Side-chain changes in a minibinder against an oyster C-type lectin domain

The starting design is a 63-residue minibinder that lays its second strand alongside a strand near the N terminus of its target, a C-type lectin domain-containing protein from oysters (Ostreidae). All structures and outcomes here come from computation, and none has been measured in an experiment.

Target: MNNCYYLSKTVATWDNAKSQCISFLAHLAEIVSIEENDWVVGTLAPTQCNDAWTRCIIFIGGNDRDNEGSFVWSSDNRTLDFYNWSPVEPNSYTVNDDCIVILYPGGEWADFGCTPTRPFLCKKPLSNL

Starting binder: MRRIALIARAPDGSDIAAILTPEQVERLRRRGHRIVPVRSALGPPGSEVYELLDEITLEELLR

This is the structural model for those sequences.
């Protein structure tokens, strides 16, 4: 299946990011394989993390906002079948880390607060024409 | 089934990447978009990577 990806230059809360992707006729990205994850990160994400006061992270559609511990994709509410957690994630240190982010440049995932503003990734499946 | 990776930029400076068929790339060229092959080996080995030189919206790319 062909896909189109959009990595924002601007930052948004997770909820605003979801709305912006929808306004583009897309959705916050669901990532369903390590091959997809590595390609998106290697193609779009910055190759360096030089950020003194914001973490080098990108919001995607994975979240457990509705049912703690049960992650779903915001695009279709299906349970995640593929995970790329960093070795220490998801951790139990904060109960409100309900939104999944990709850590760059490495490409591993973490659970994170939904209210800080960060870049975000939209995905739109391309129809077979 | 040949696939082409296209790298582009949105008017707001955001980055776009898409996996396209040759027919989809040709449609973009017919609409006047300038698309060139990328010399460096970006992406997975064996990938054909092209760059769209003009800015494009996600809506225009999907048209």
């Amino acid at each position: 299946m062909n896909n189109c990806y959009y990595l924002s230059k601007t930052v948004a809360t997770w909820d605003n990011a979801k709305s912006q992707c929808i306004s583009f006729l897309a959705h916050l990205a669901e990532i369903v394989s390590i091959e997809e994850n590595d390609w998106v990160v290697g193609t779009l994400a910055p190759t360096q993390c030089n950020d003194a006061w914001t973490r080098c992270i990108i919001f995607i559609g994975g979240n457990d906002r509705d049912n703690e511990g049960s992650f779903v994709w915001s695009s279709d509410n299906r349970t995640l079948d593929f995970y790329n957690w960093s070795p220490v994630e998801p951790n139990s240190y904060t109960v409100n880390d309900d939104c999944i982010v990709i850590l760059y440049p490495g490409g591993e995932w973490a659970d994170f607060g939904c209210t800080p503003t960060r870049p975000f990734l939209c995905k739109k499946p391309l129809s077979n024409l | 089934m040949r696939r082409i990776a296209l790298i582009a930029r949105a008017p707001d400076g955001s980055d776009i990447a898409a996996i396209l068929t040759p027919e989809q790339v040709e449609r973009l060229r017919r609409r006047g978009h300038r698309i060139v092959p990328v010399r460096s080996a970006l992406g997975p080995p064996g990938s054909e990577v092209y760059e769209l030189l003009d800015e494009i919206t996600l809506e225009e790319l999907l048209r």

The binder's Asp15, Ala17 and Ile19 make backbone hydrogen bonds with the target's Leu7, Tyr5 and Asn3, respectively. Beside this pairing, the binder meets target Tyr6 and the helix carrying Trp39 and Leu44. Binder Leu58 and Leu62, in the second helix, rest on the target's Cys4, Lys124 and Leu126.

The first design is I16M+P44E. Binder Ile16, in the pairing strand, lies against target Tyr6, and Pro44, in a loop, against target Trp39. It scores below the start, with no reliable binding pose. Losing a branched strand residue or a rigid proline could be responsible, but the two can't be separated.

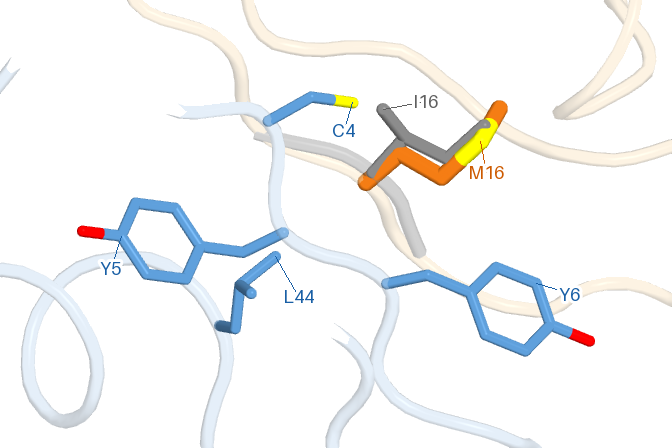
I16M near target Cys4, Tyr5, Tyr6 and Leu44, with the old side chain in gray, the new one in orange and the target in blue. These views use one predicted model apiece and draw its polar contacts as dashes; the discussion ignores those that don't recur across predictions.

Next is S14T+L52Q. Binder Ser14, in the pairing strand, hydrogen-bonds to target Tyr6 and the Lys9 backbone and touches Ser8, while Leu52, in the fourth strand, has no consistent target contact. By the model, this design is far less likely to bind, and its placement is uncertain. Threonine's extra methyl may crowd the site, or glutamine may disturb the binder's fold.

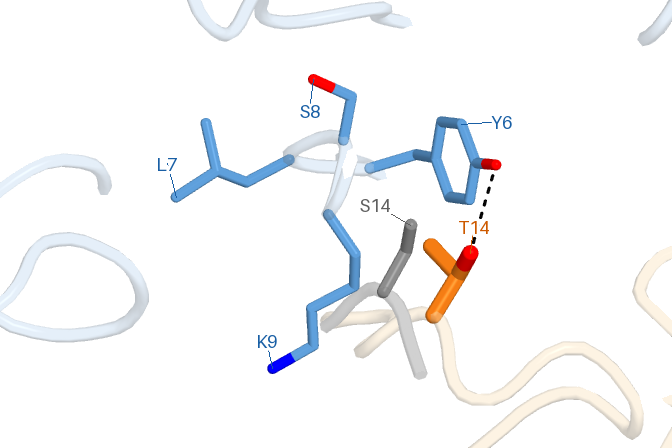
S14T beside target Tyr6, Leu7, Ser8 and Lys9.

S14G alone changes that same hydrogen-bonding serine. It scores above the start and becomes the running best. Gly14 only grazes target residues 6 to 9, and binder Asp12 now packs against Tyr6, while binder Ile16 and Arg3 lose their packing on target Tyr6 and Asn2. Room or backbone freedom seems to matter more here than the serine's hydrogen bonds.

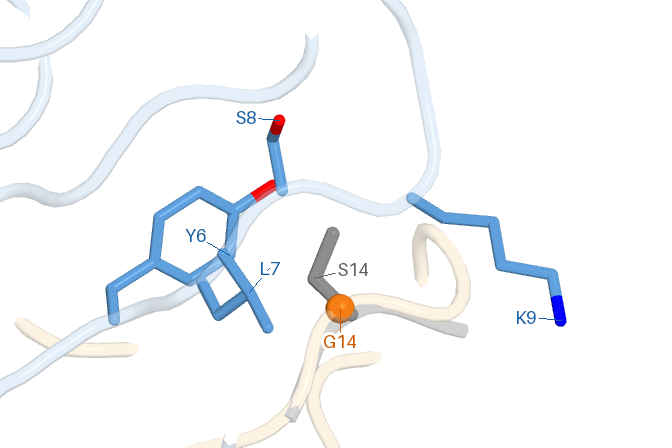
S14G beside target Tyr6, Leu7, Ser8 and Lys9.

G14D+L58I replaces the lightly touching glycine and binder Leu58, which now sits on target Cys4 and Tyr6. The pair is computed to be strongly unfavorable and yields no dependable pose. Aspartate may not fit the space at 14, and isoleucine suits a helix less well than leucine, so either could contribute.

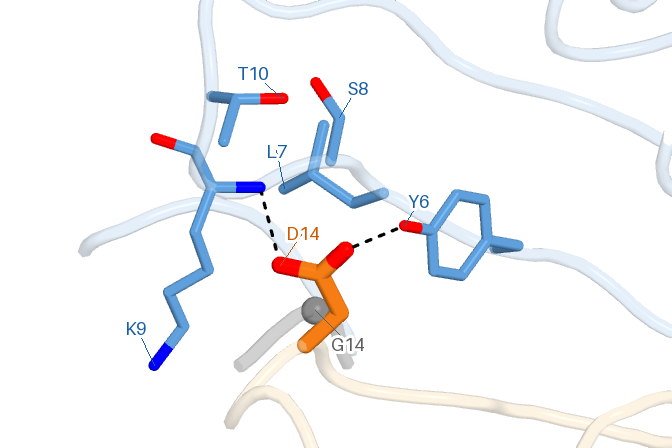
G14D with target residues Tyr6 through Thr10.

In D15L+L42S, binder Asp15 pairs through its backbone with target Leu7, and Leu42 is a loop residue with no lasting target contact. This design is more likely to bind, by the model, and both changes carry forward. Leu15 keeps the backbone bond, Ser42 stays off the target, and binder Ile7 gains contact with target Thr43. Removing a charge near the target's Leu7 and Leu44 could help, though neither change is tested alone.

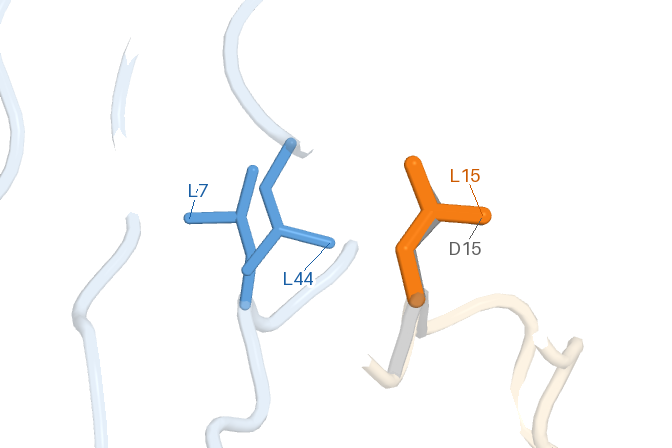
D15L near target Leu7 and Leu44.

I19K changes the binder residue that pairs with the target's Asn3 backbone and leans on Trp39. It scores about level with the running best and is not kept. Lys19 loses the backbone bond but still touches Trp39, plausibly because its methylene chain can stand in for isoleucine.

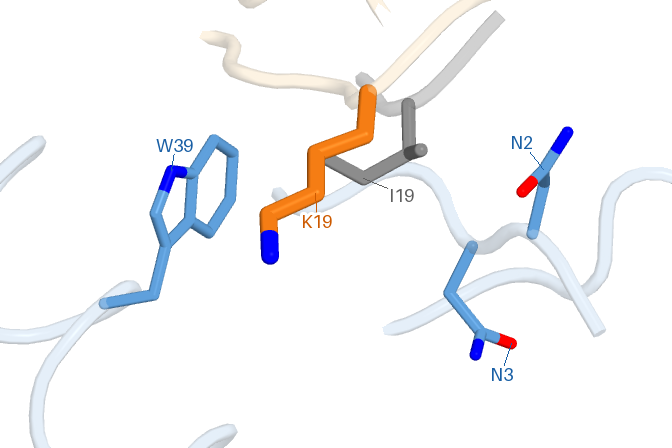
I19K near target Asn2, Asn3 and Trp39.

P44N replaces the binder's loop proline, which by now has no regular target contact. The change is computed to be about neutral and is set aside. Asn44 also stays clear of the target, so little effect makes sense, although binder Ile7 slips off target Thr43.

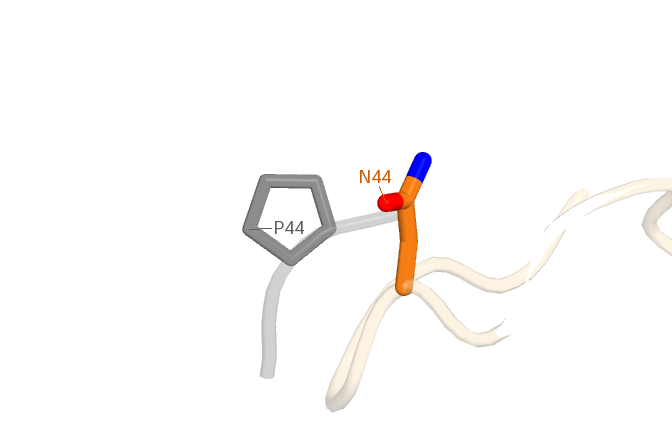
P44N, with the old binder laid onto the new pose and no target residue close enough to draw.

A5T+G14H alters binder Ala5, which brushes target Trp39 from the first strand, and Gly14, next to target residues 6 to 9. It scores far below the running best, and the model finds no convincing pose. Histidine may be too bulky at 14, though the threonine could share the blame.

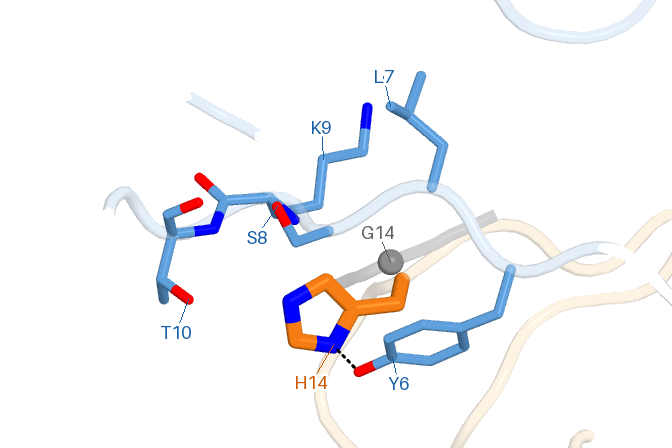
G14H with target residues Tyr6 through Thr10.

L15V+A18P falls within the pairing strand, where binder Leu15 bonds to the target's Leu7 backbone and Ala18 touches target Cys4. The model makes this design less likely to bind. Both new residues keep those contacts and binder Pro45 reaches target Glu35, but binder Ala17 loses target Trp39 and Leu58 loses target Cys4. Proline, which restricts the backbone and lacks an amide hydrogen, may distort the strand.

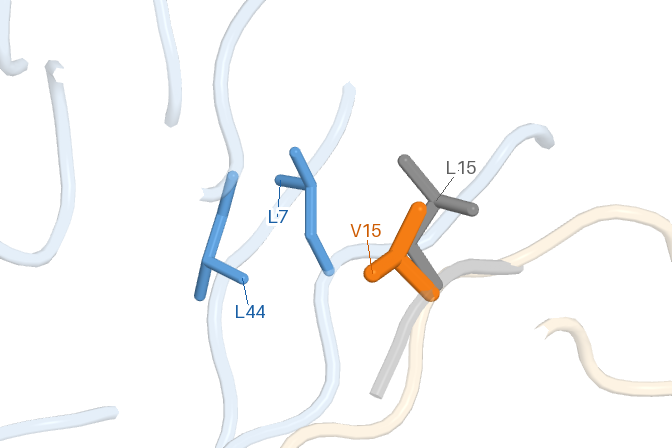
L15V near target Leu7 and Leu44.

I19R+L62D changes binder Ile19, at target Asn3 and Trp39, and Leu62, which rests on target Cys4, Lys124 and Leu126. It scores far above the running best and takes its place. Arg19 stays on Trp39 without the Asn3 backbone bond. Asp62 forms a salt bridge with target Lys124, touches Leu126 and hydrogen-bonds to the backbone of Ser127, Asn128 and Leu129. Binder Leu20, Gln24 and Arg27 also engage target Leu129, while Ile7 loses target Thr43. A small polar side chain plausibly helps the target's tail settle against the binder, though the arginine's share is unknown.

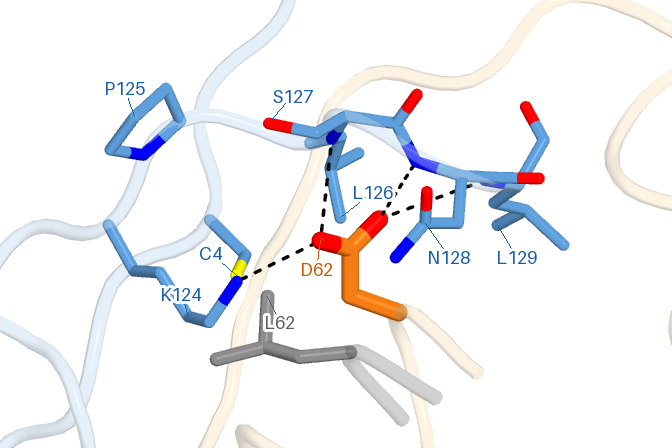
L62D with target Cys4 and residues Lys124 through Leu129.

I7V+L58Q involves binder Ile7, now just skimming target Thr43, and Leu58, on target Cys4 and Tyr6. This is computed to be highly unfavorable. Val7 remains marginal. Gln58 touches target Cys4, Tyr6 and Lys124 and hydrogen-bonds to the Cys4 backbone, yet binder Leu20 loses its packing on target Leu129, and Gln24 and Arg27 lose their bonds to it. A polar amide may be a poor substitute in this largely nonpolar spot.

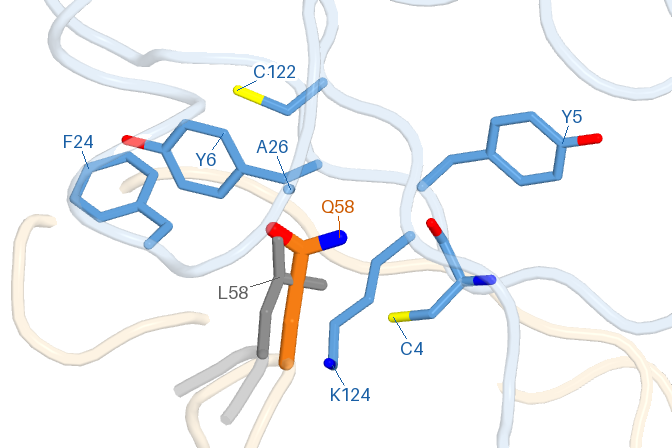
L58Q among target Cys4, Tyr6, Phe24 and Lys124.

L15A shortens the binder residue paired with target Leu7. By the model it is about as likely to bind, and the running best stays. Ala15 makes the same backbone bond, suggesting that leucine's bulk adds little.

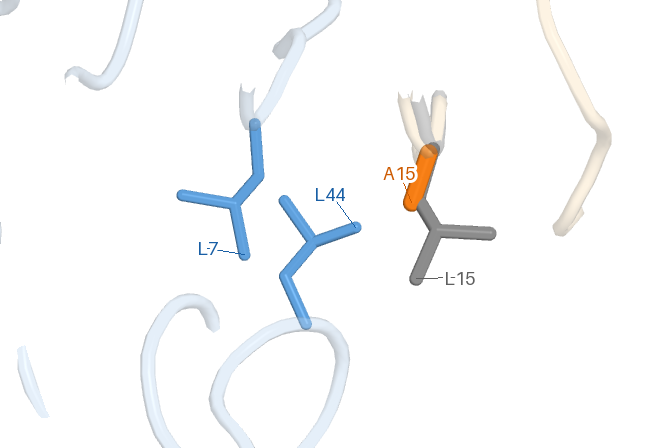
L15A near target Leu7 and Leu44.

R27Y+L58G replaces binder Arg27, which reaches from the first helix to bond with and pack against target Leu129, and Leu58, on target Cys4 and Tyr6. The design scores far below the running best. Tyr27 makes no stable contact, Gly58 hardly reaches the target, and binder Leu20 and Gln24 let go of Leu129. New contacts elsewhere, including with target Thr43 and Leu44, don't compensate. Releasing the tail and emptying the site at 58 are both plausible causes.

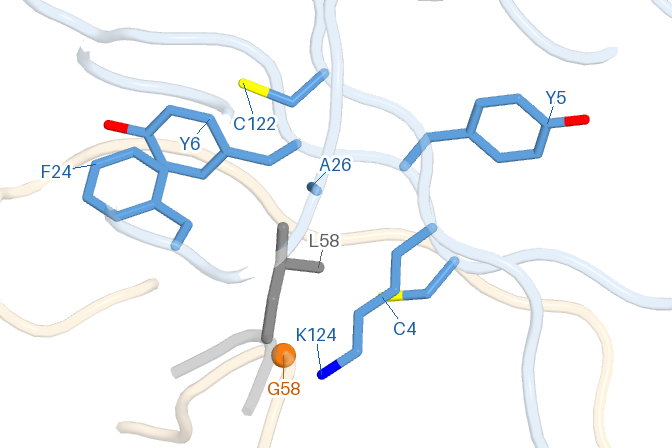
L58G among target Cys4, Tyr6, Phe24 and Lys124.

G14F puts an aromatic ring where the binder's glycine skirts target residues 6 to 9. It is much less likely to bind, by the model. Phe14 packs against target Tyr6, Leu7, Ser8, Phe24 and Phe120, but binder Asp12 loses its packing on target Tyr6, and Glu59 comes off target Leu25. The ring probably pushes its neighbors out of position. As a lone change, it supports the reading that 14 needs to stay small.

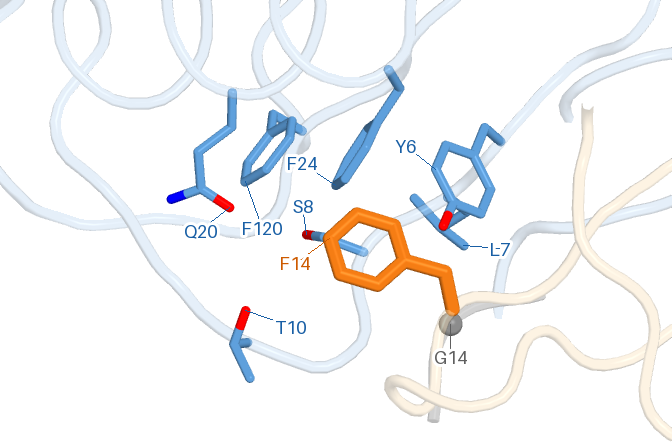
G14F among target Tyr6, Leu7, Ser8, Phe24 and Phe120.

A5I+L15V revisits binder Ala5, at the edge of target Trp39, and Leu15, paired with target Leu7. The computed effect is roughly neutral, and neither is kept. Ile5 packs on Trp39, and Val15 holds the backbone bond and adds target Leu44, while binder Arg3 loses its bond to target Asn2. Valine's apparent tolerance here points toward proline as the problem in L15V+A18P.

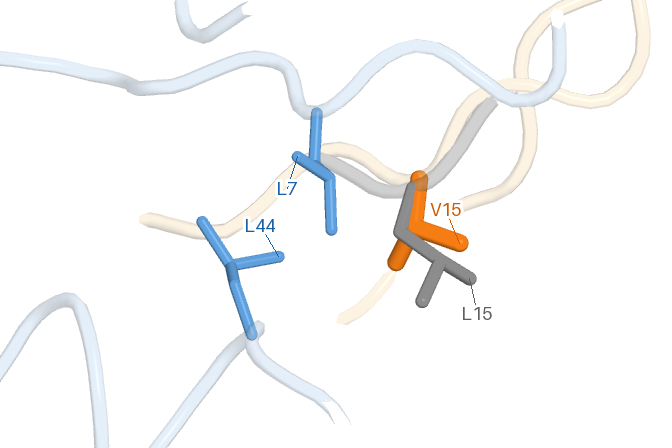
L15V near target Leu7 and Leu44.

R19H+D62S changes binder Arg19, on target Trp39, and Asp62, with its salt bridge to target Lys124 and bonds to the tail. It scores about the same as the running best, which stays. His19 packs on and hydrogen-bonds to Trp39. Ser62 touches Lys124 and Leu126 and makes a backbone bond with Ser127, and binder Leu58 adds target Tyr5 and Lys124. The salt bridge therefore looks dispensable, unless the histidine offsets its loss.

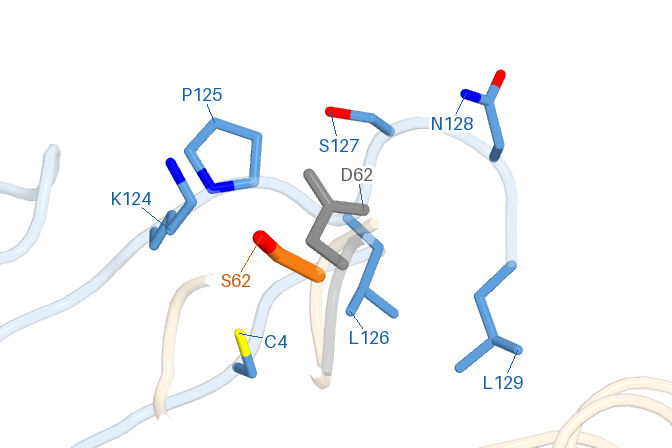
D62S with target Cys4 and residues Lys124 through Leu129.

R3H+Q24M alters binder Arg3, a loop residue hydrogen-bonded to target Asn2, and Gln24, in the first helix, which bonds to target Asn2 and Leu129. The model finds binding about equally likely, and the pair is dropped. His3 scarcely reaches Asn2, while Met24 packs against Asn2 and Leu129. Packing may be able to replace hydrogen bonding at this edge.

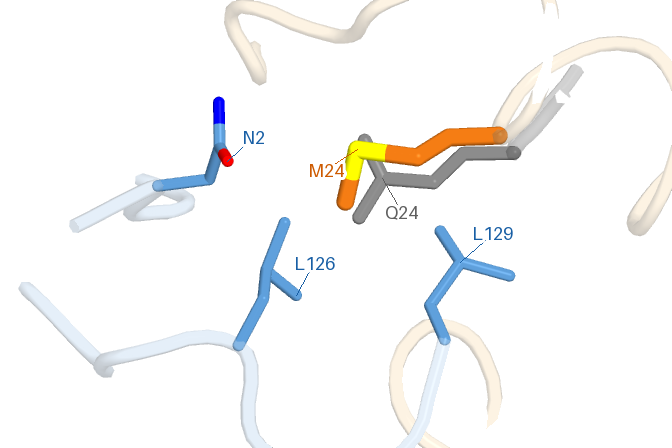
Q24M near target Asn2, Leu126 and Leu129.

The best design overall carries S14G+D15L+L42S+I19R+L62D. It scores far above the start, and its predicted interface is confident.

Final binder: MRRIALIARAPDGGLIAARLTPEQVERLRRRGHRIVPVRSASGPPGSEVYELLDEITLEELDR

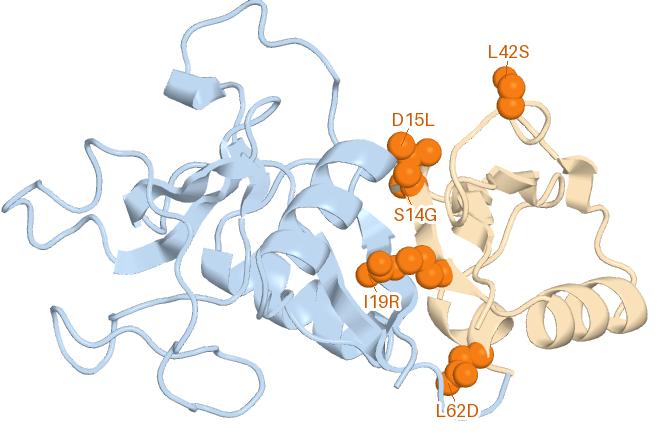
The final complex, with the target in pale blue, the binder in pale orange and side chains that differ from the start as orange spheres.

The predictions favor a binder that pairs backbones with the target's Tyr5 and Leu7 through positions 17 and 15, and covers target Tyr6 with Ala10, Asp12 and Ile16. Glycine does best at binder position 14. Leucine, valine and alanine all appear acceptable at 15, and position 19 can meet target Trp39 with isoleucine, lysine, arginine or histidine.

The predictions also favor leucine at binder position 58, over target Cys4 and Tyr6. Every replacement there scores far lower, though always alongside another change. A small polar residue, aspartate or perhaps serine, suits 62 near target Lys124, while binder Leu20, Gln24, Arg27 and Leu28 hold target Leu129. That leucine ends the sequence shown, so these contacts could differ if the full protein continues. The main thing to avoid is bulk at 14, and more tentatively, proline in the pairing strand and changes that loosen the grip on the target's tail.